Mutating a minibinder against a PepSY domain-containing protein

The target is a PepSY domain-containing protein from Alphaproteobacteria.

Target sequence: MGAAALAIAGVAIAQNHEANENRIIGKHSERDIPLAQVPEAAMNAARAQLASISKAEQVTRKADGSTLYEIKGKNSDGKTIELFVTPEGQVLGRE

Starting binder sequence: SPPLSPPQRRMTSARRTRTAARIDRIEARAAKNPKDKRVQAAADREIRRLFGILGVLNAMLAA

Every structure and effect on binding below is a computed prediction, presumably a reasonable guess, and none has been measured.

The first mutant changes the binder's Arg48 to Gln and Asn58 to Asp. Computationally, it binds far less favorably than the starting design, which remains the incumbent, the best design so far. On the binder's second helix, Arg48 rests against target Gln90 and Leu92, while Asn58 hydrogen bonds to the backbone of target Ala48. The mutant cannot be placed reliably on the target. Aspartate lacks asparagine's hydrogen-donating amide, which could matter, but either mutation may be responsible.

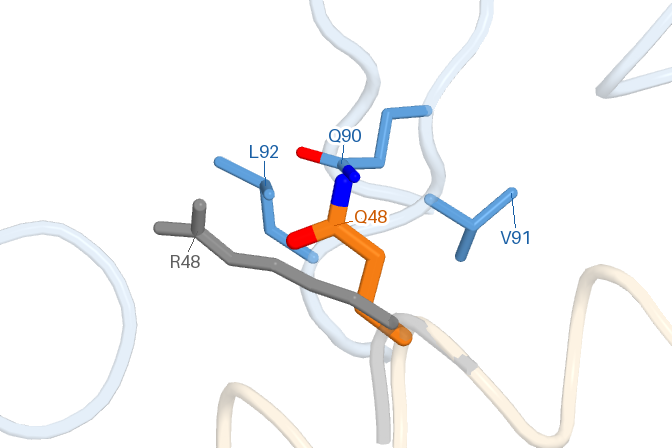
Arg48 to Gln, overlaid on the earlier pose, with the old side chain gray, the new one orange and target Gln90, Val91 and Leu92 blue. Throughout, dashed lines are the polar contacts of just the one model drawn; some don't hold up in repeat predictions, and the text doesn't count them.

For Ala31 to Val with Gly55 to Tyr, predicted binding is far lower, and both are dropped. Binder Ala31, on the first helix, grazes target Arg23, and binder Gly55, on the second, grazes target Ala48 and Gln49. No dependable bound arrangement emerges for the mutant. One or both larger side chains may lack room.

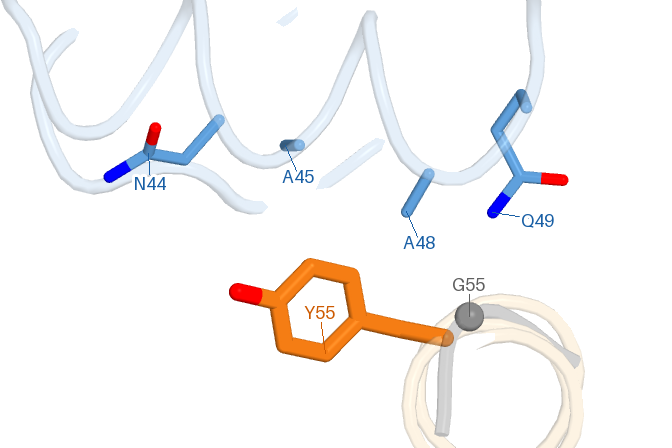
Gly55 to Tyr, overlaid on the earlier pose, with target Asn44, Ala45, Ala48 and Gln49.

For binding to the target, Ala20 to Asp with Ala30 to Gly is predicted to be beneficial, making this first-helix mutant the incumbent. Binder Ala20 has no consistent partner, whereas Asp20 forms a salt bridge and a backbone hydrogen bond with the positively charged target Arg94. Binder position 30 only brushes target Arg23 either way. Elsewhere, binder Arg16 gains a hydrogen bond to target Ser76, binder Ala31 replaces Gln40 against target Arg23, and binder Glu27 loses its packing and salt bridge with target Arg94. The new charge pair is a plausible cause, though this mutant alone cannot separate the mutations.

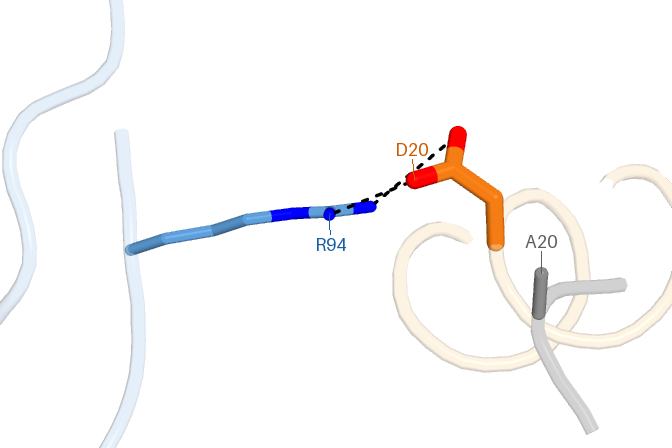
Ala20 to Asp, with target Arg94.

Computationally, the binder with Gly30 changed back to Ala binds more favorably than the incumbent and replaces it. The restored methyl group packs against target Arg23, which glycine hardly reaches, and alanine also generally stabilizes a helix. Asp20 is now the only difference from the start, so it accounts for the gain so far.

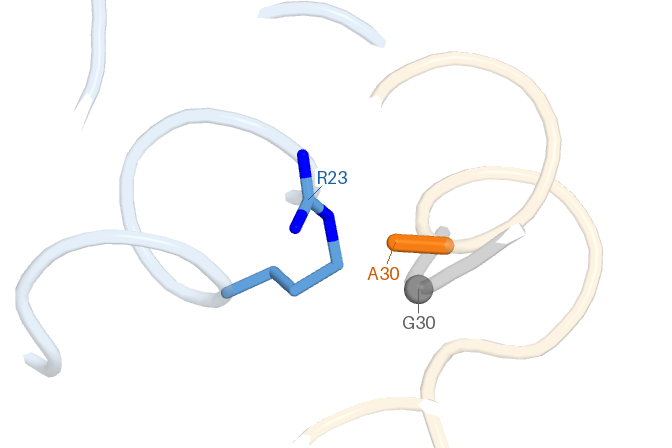
Gly30 to Ala, with target Arg23.

For Glu27 to Asp, predicted binding holds steady, and the incumbent stays. Binder Glu27, on the first helix, now only skims target Arg23 and Gly93. The shorter aspartate makes a salt bridge with that arginine, yet brings no clear benefit. The attraction may be offset by the cost of drawing charged groups away from water.

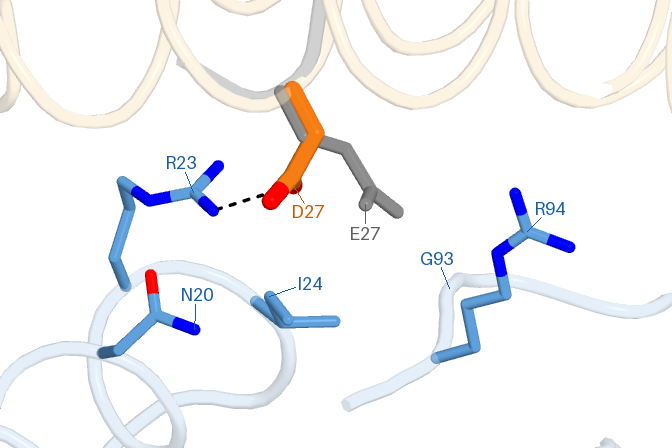
Glu27 to Asp, with target Asn20, Arg23, Ile24, Gly93 and Arg94.

For binding to the target, Glu27 to Gln is predicted to help, and it joins Asp20 in the incumbent. In place of glutamate's glancing contacts, the glutamine hydrogen bonds to the backbone of target Arg94. It has the same reach but is neutral and can donate a hydrogen bond, which probably suits this spot better than either acid does.

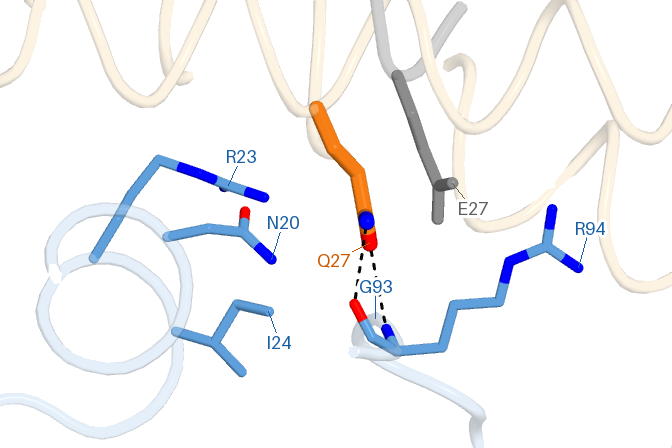
Glu27 to Gln, with target Asn20, Arg23, Ile24, Gly93 and Arg94.

Computationally, the binder carrying Arg48 to Leu binds comparably to the incumbent, so arginine stays. Both side chains lie against Gln90 in a target loop, and binder Ile47 picks up a contact with target Leu92. The positive charge at binder position 48 appears dispensable.

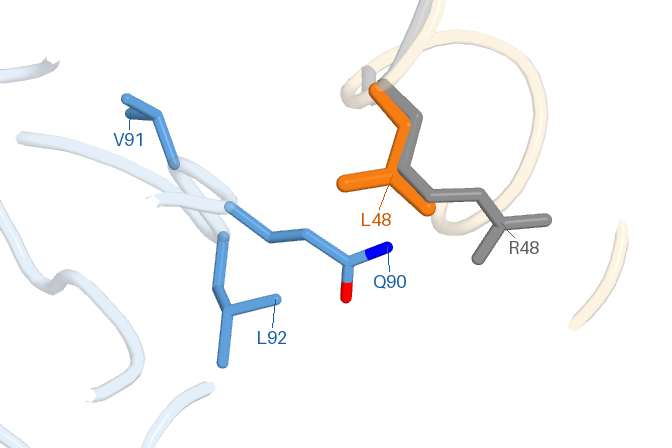
Arg48 to Leu, with target Gln90, Val91 and Leu92.

For Gly55 to Val, predicted binding is far lower, and glycine is kept. Binder Gly55 lightly touches Ala48 and Gln49 on a target helix, while valine packs against that alanine. Added contact need not mean a better fit: a branched side chain may hold the helices apart where glycine lets them approach. That would also fit the earlier mutant containing Tyr55.

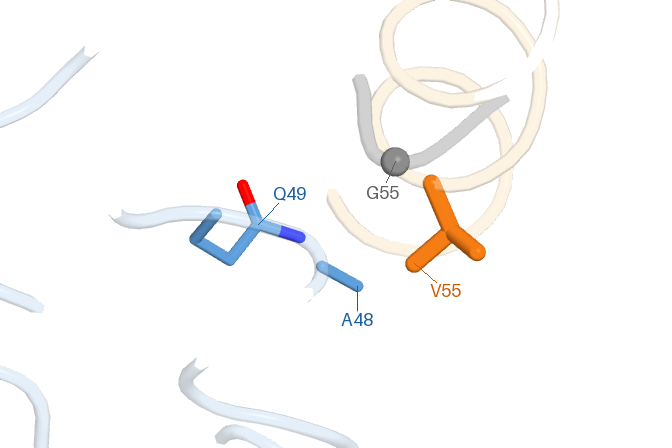
Gly55 to Val, with target Ala48 and Gln49.

For modelled binding, Arg48 to Phe is inconsequential, and the incumbent stands. The aromatic ring leans on target Gln90 as arginine does. It finds no new partner, suggesting that a large hydrophobic group has little to gain here.

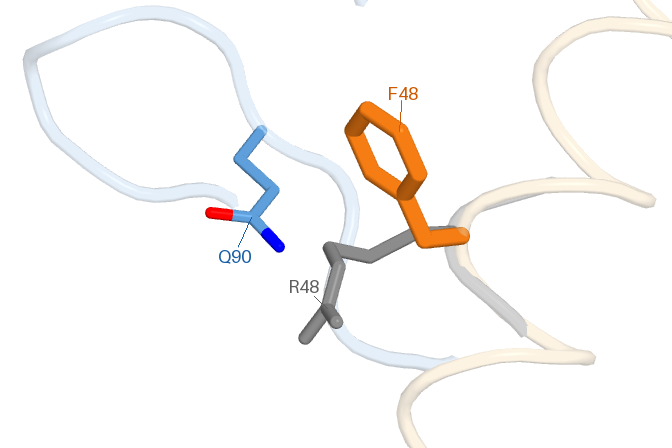
Arg48 to Phe, with target Gln90.

Computationally, the binder carrying Arg48 to Ser binds about as well as the incumbent and is not adopted. Even this small polar residue keeps the contact with target Gln90, although binder Ile23 no longer packs against target Arg94. Such tolerance makes Asn58 to Asp the likelier cause of the first mutant's loss, though it has not been tried alone.

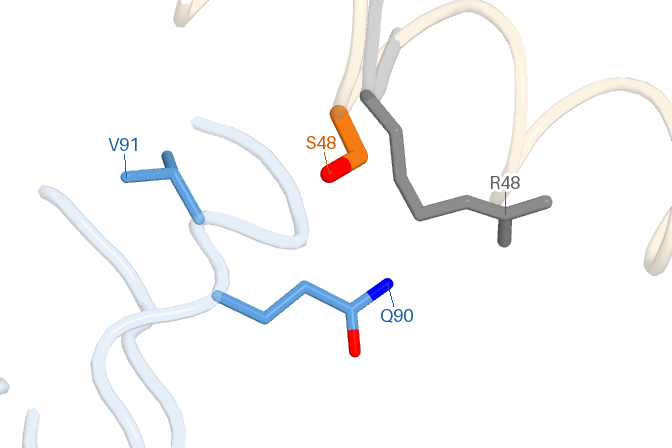
Arg48 to Ser, with target Gln90 and Val91.

For Arg16 to Tyr with Arg48 to Leu, predicted binding is lower, and neither is kept. On the binder's first helix, Arg16 hydrogen bonds to Ser76 in a target loop, whereas Tyr16 merely brushes target Asn75. Binder Leu48 still meets target Gln90, and binder Gln27 gains packing against target Arg94. Since Leu48 alone makes little difference, the loss points to Tyr16, whose rigid ring presumably cannot reproduce arginine's flexible reach.

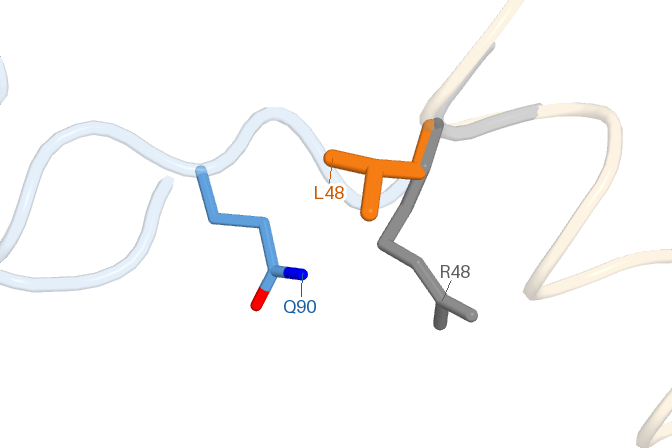
Arg48 to Leu, with target Gln90.

For binding to the target, Ala21 to Asp with Ala42 to Arg is predicted to matter little, leaving the incumbent in place. These binder positions, one on each helix, have no lasting contact with the target before or after. Unlike neighboring Asp20, the binder's new aspartate finds no target charge to pair with.

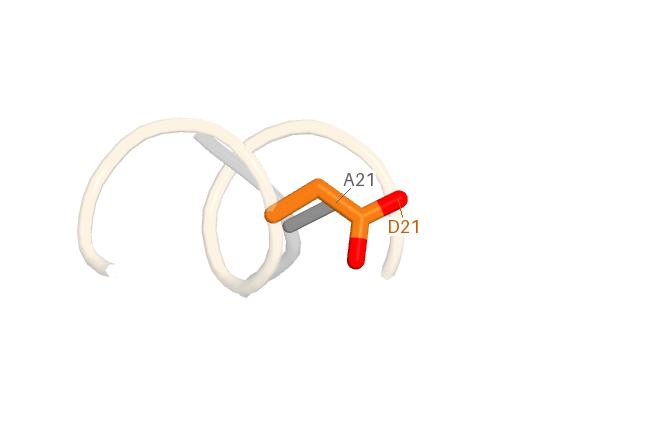
Ala21 to Asp, with no target residue near enough to draw.

Computationally, the binder carrying Phe51 to Leu binds far less favorably than the incumbent and is set aside. From the binder's second helix, Phe51 spreads across target Gln49, Val91, Gly93 and Arg94. Leucine keeps the backbone hydrogen bond to target Gln49 but packs only against Gly93. The surrounding interface shifts too: binder Ala30 leaves target Arg23, binder Arg48 trades target Gln90 for Leu92, and binder Asp20 and Asp24 gain salt bridges with target Lys79. Those charge pairs apparently cannot replace the ring's broad packing.

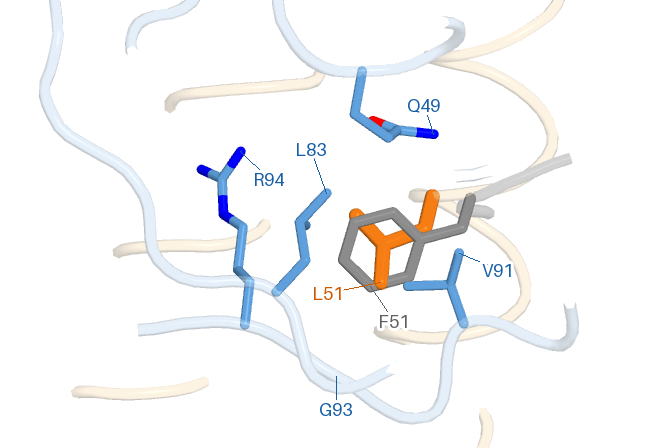
Phe51 to Leu, with target Gln49, Leu83, Val91, Gly93 and Arg94.

For Asp24 to Glu, predicted binding is far lower, so aspartate stays. Binder Asp24, on the first helix, forms a salt bridge with target Arg94. The mutant's position on the target is too uncertain to read new contacts from it. With the charge unchanged, the likely problem is the extra methylene group, which may carry the carboxylate out of place.

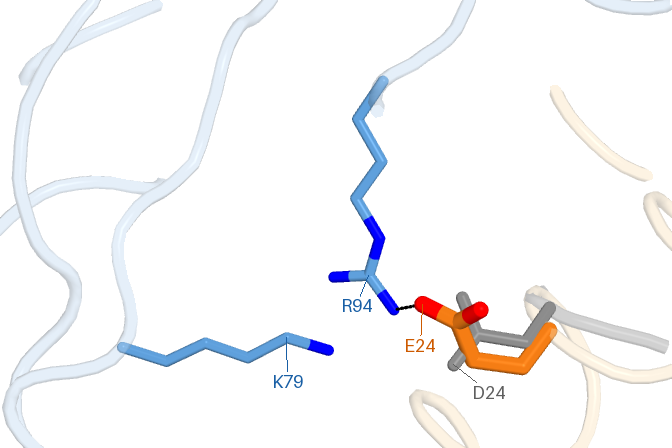
Asp24 to Glu, with target Lys79 and Arg94.

For binding to the target, Phe51 to His is predicted to be very harmful, and phenylalanine is retained. Histidine preserves the backbone hydrogen bond to target Gln49 and the packing against Gln49 and Val91, but loses target Gly93 and Arg94. Binder Asp20 and Asp24 again pair with target Lys79. Together with leucine, this smaller, more polar ring suggests that the site needs a side chain both broad and hydrophobic.

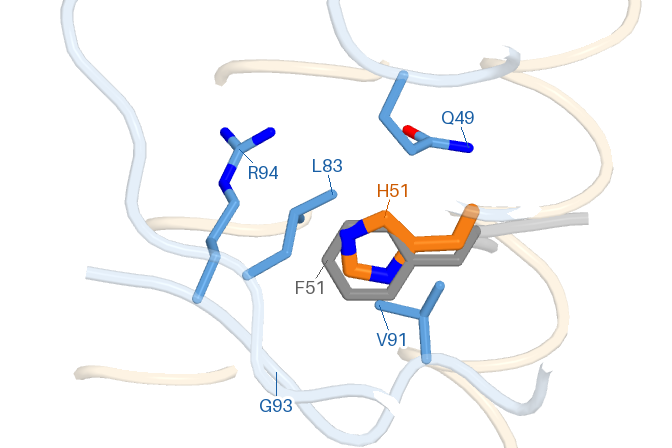
Phe51 to His, with target Gln49, Leu83, Val91, Gly93 and Arg94.

Computationally, the binder carrying Ala30 to Ile binds less favorably than the incumbent, which keeps alanine. Binder Ala30 sits against target Arg23, while isoleucine, despite its size, scarcely touches it. With glycine also behind alanine, a methyl group seems the best match among those tried, perhaps helped by alanine's preference for helices.

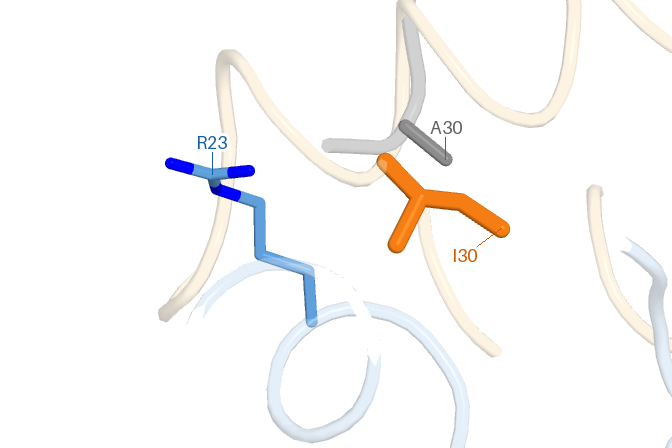
Ala30 to Ile, with target Arg23.

For Ile26 to Leu with Asp36 to Asn, predicted binding is about the same, and neither is carried forward. Binder position 26 lies in the first helix and position 36 in a loop. Neither engages the target consistently in either form, which probably explains why these conservative mutations are tolerated.

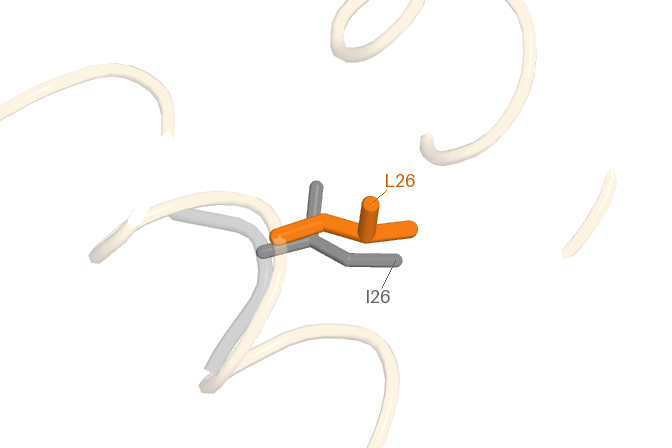
Ile26 to Leu, with no target residue near enough to draw.

For modelled binding, Asn58 to His is harmful, and the incumbent holds. Histidine retains the hydrogen bond to the backbone of target Ala48 and adds packing against target Gln49, but binder Arg16 loses its hydrogen bond to target Ser76. The bulkier ring may shift the binder enough to disturb a contact on its other helix.

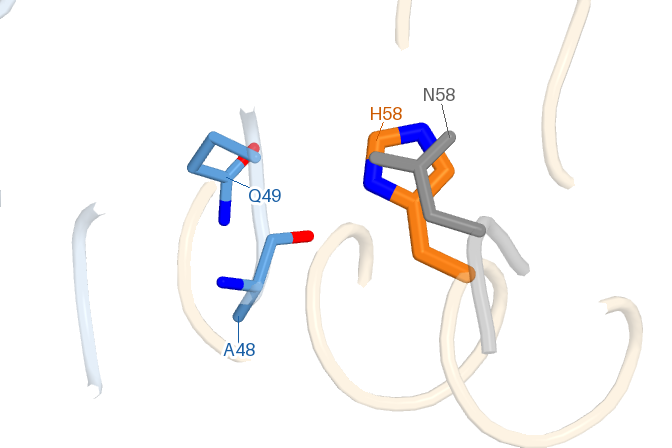
Asn58 to His, with target Ala48 and Gln49.

The best design overall carries Ala20 to Asp and Glu27 to Gln. It is predicted to bind far better than the starting binder, and its interface is modelled with confidence.

Final binder sequence: SPPLSPPQRRMTSARRTRTDARIDRIQARAAKNPKDKRVQAAADREIRRLFGILGVLNAMLAA

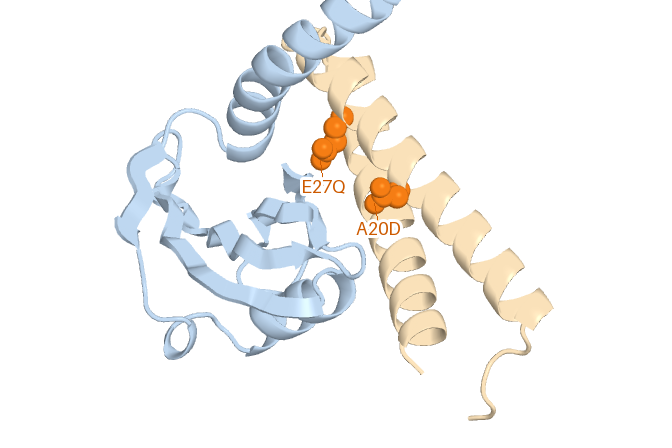
The whole final complex, with the target pale blue, the binder pale orange and the changed side chains, Asp20 and Gln27, as orange spheres.

The predictions favor a binder that surrounds target Arg94. On the binder's first helix, that means aspartates at positions 20 and 24 for salt bridges, Ile23 for packing, and a neutral glutamine at 27 to bond with the target's backbone. To either side, they favor the binder's long Arg16 reaching target Ser76 and its small Ala30 against target Arg23.

On the binder's second helix, the predictions favor the broad hydrophobic ring of Phe51 across target Gln49, Val91, Gly93 and Arg94, glycine at 55 beside the target helix, and the compact amide of Asn58 at the backbone of target Ala48. Binder position 48 accepts varied side chains, and the mutations tried away from the interface offer no predicted gain. The changes to avoid most are lengthening the binder's Asp24, swapping Phe51 for something smaller or more polar, and adding bulk at Gly55, with lesser predicted penalties for enlarging Ala30 or Asn58 and, probably, for replacing Arg16 with tyrosine.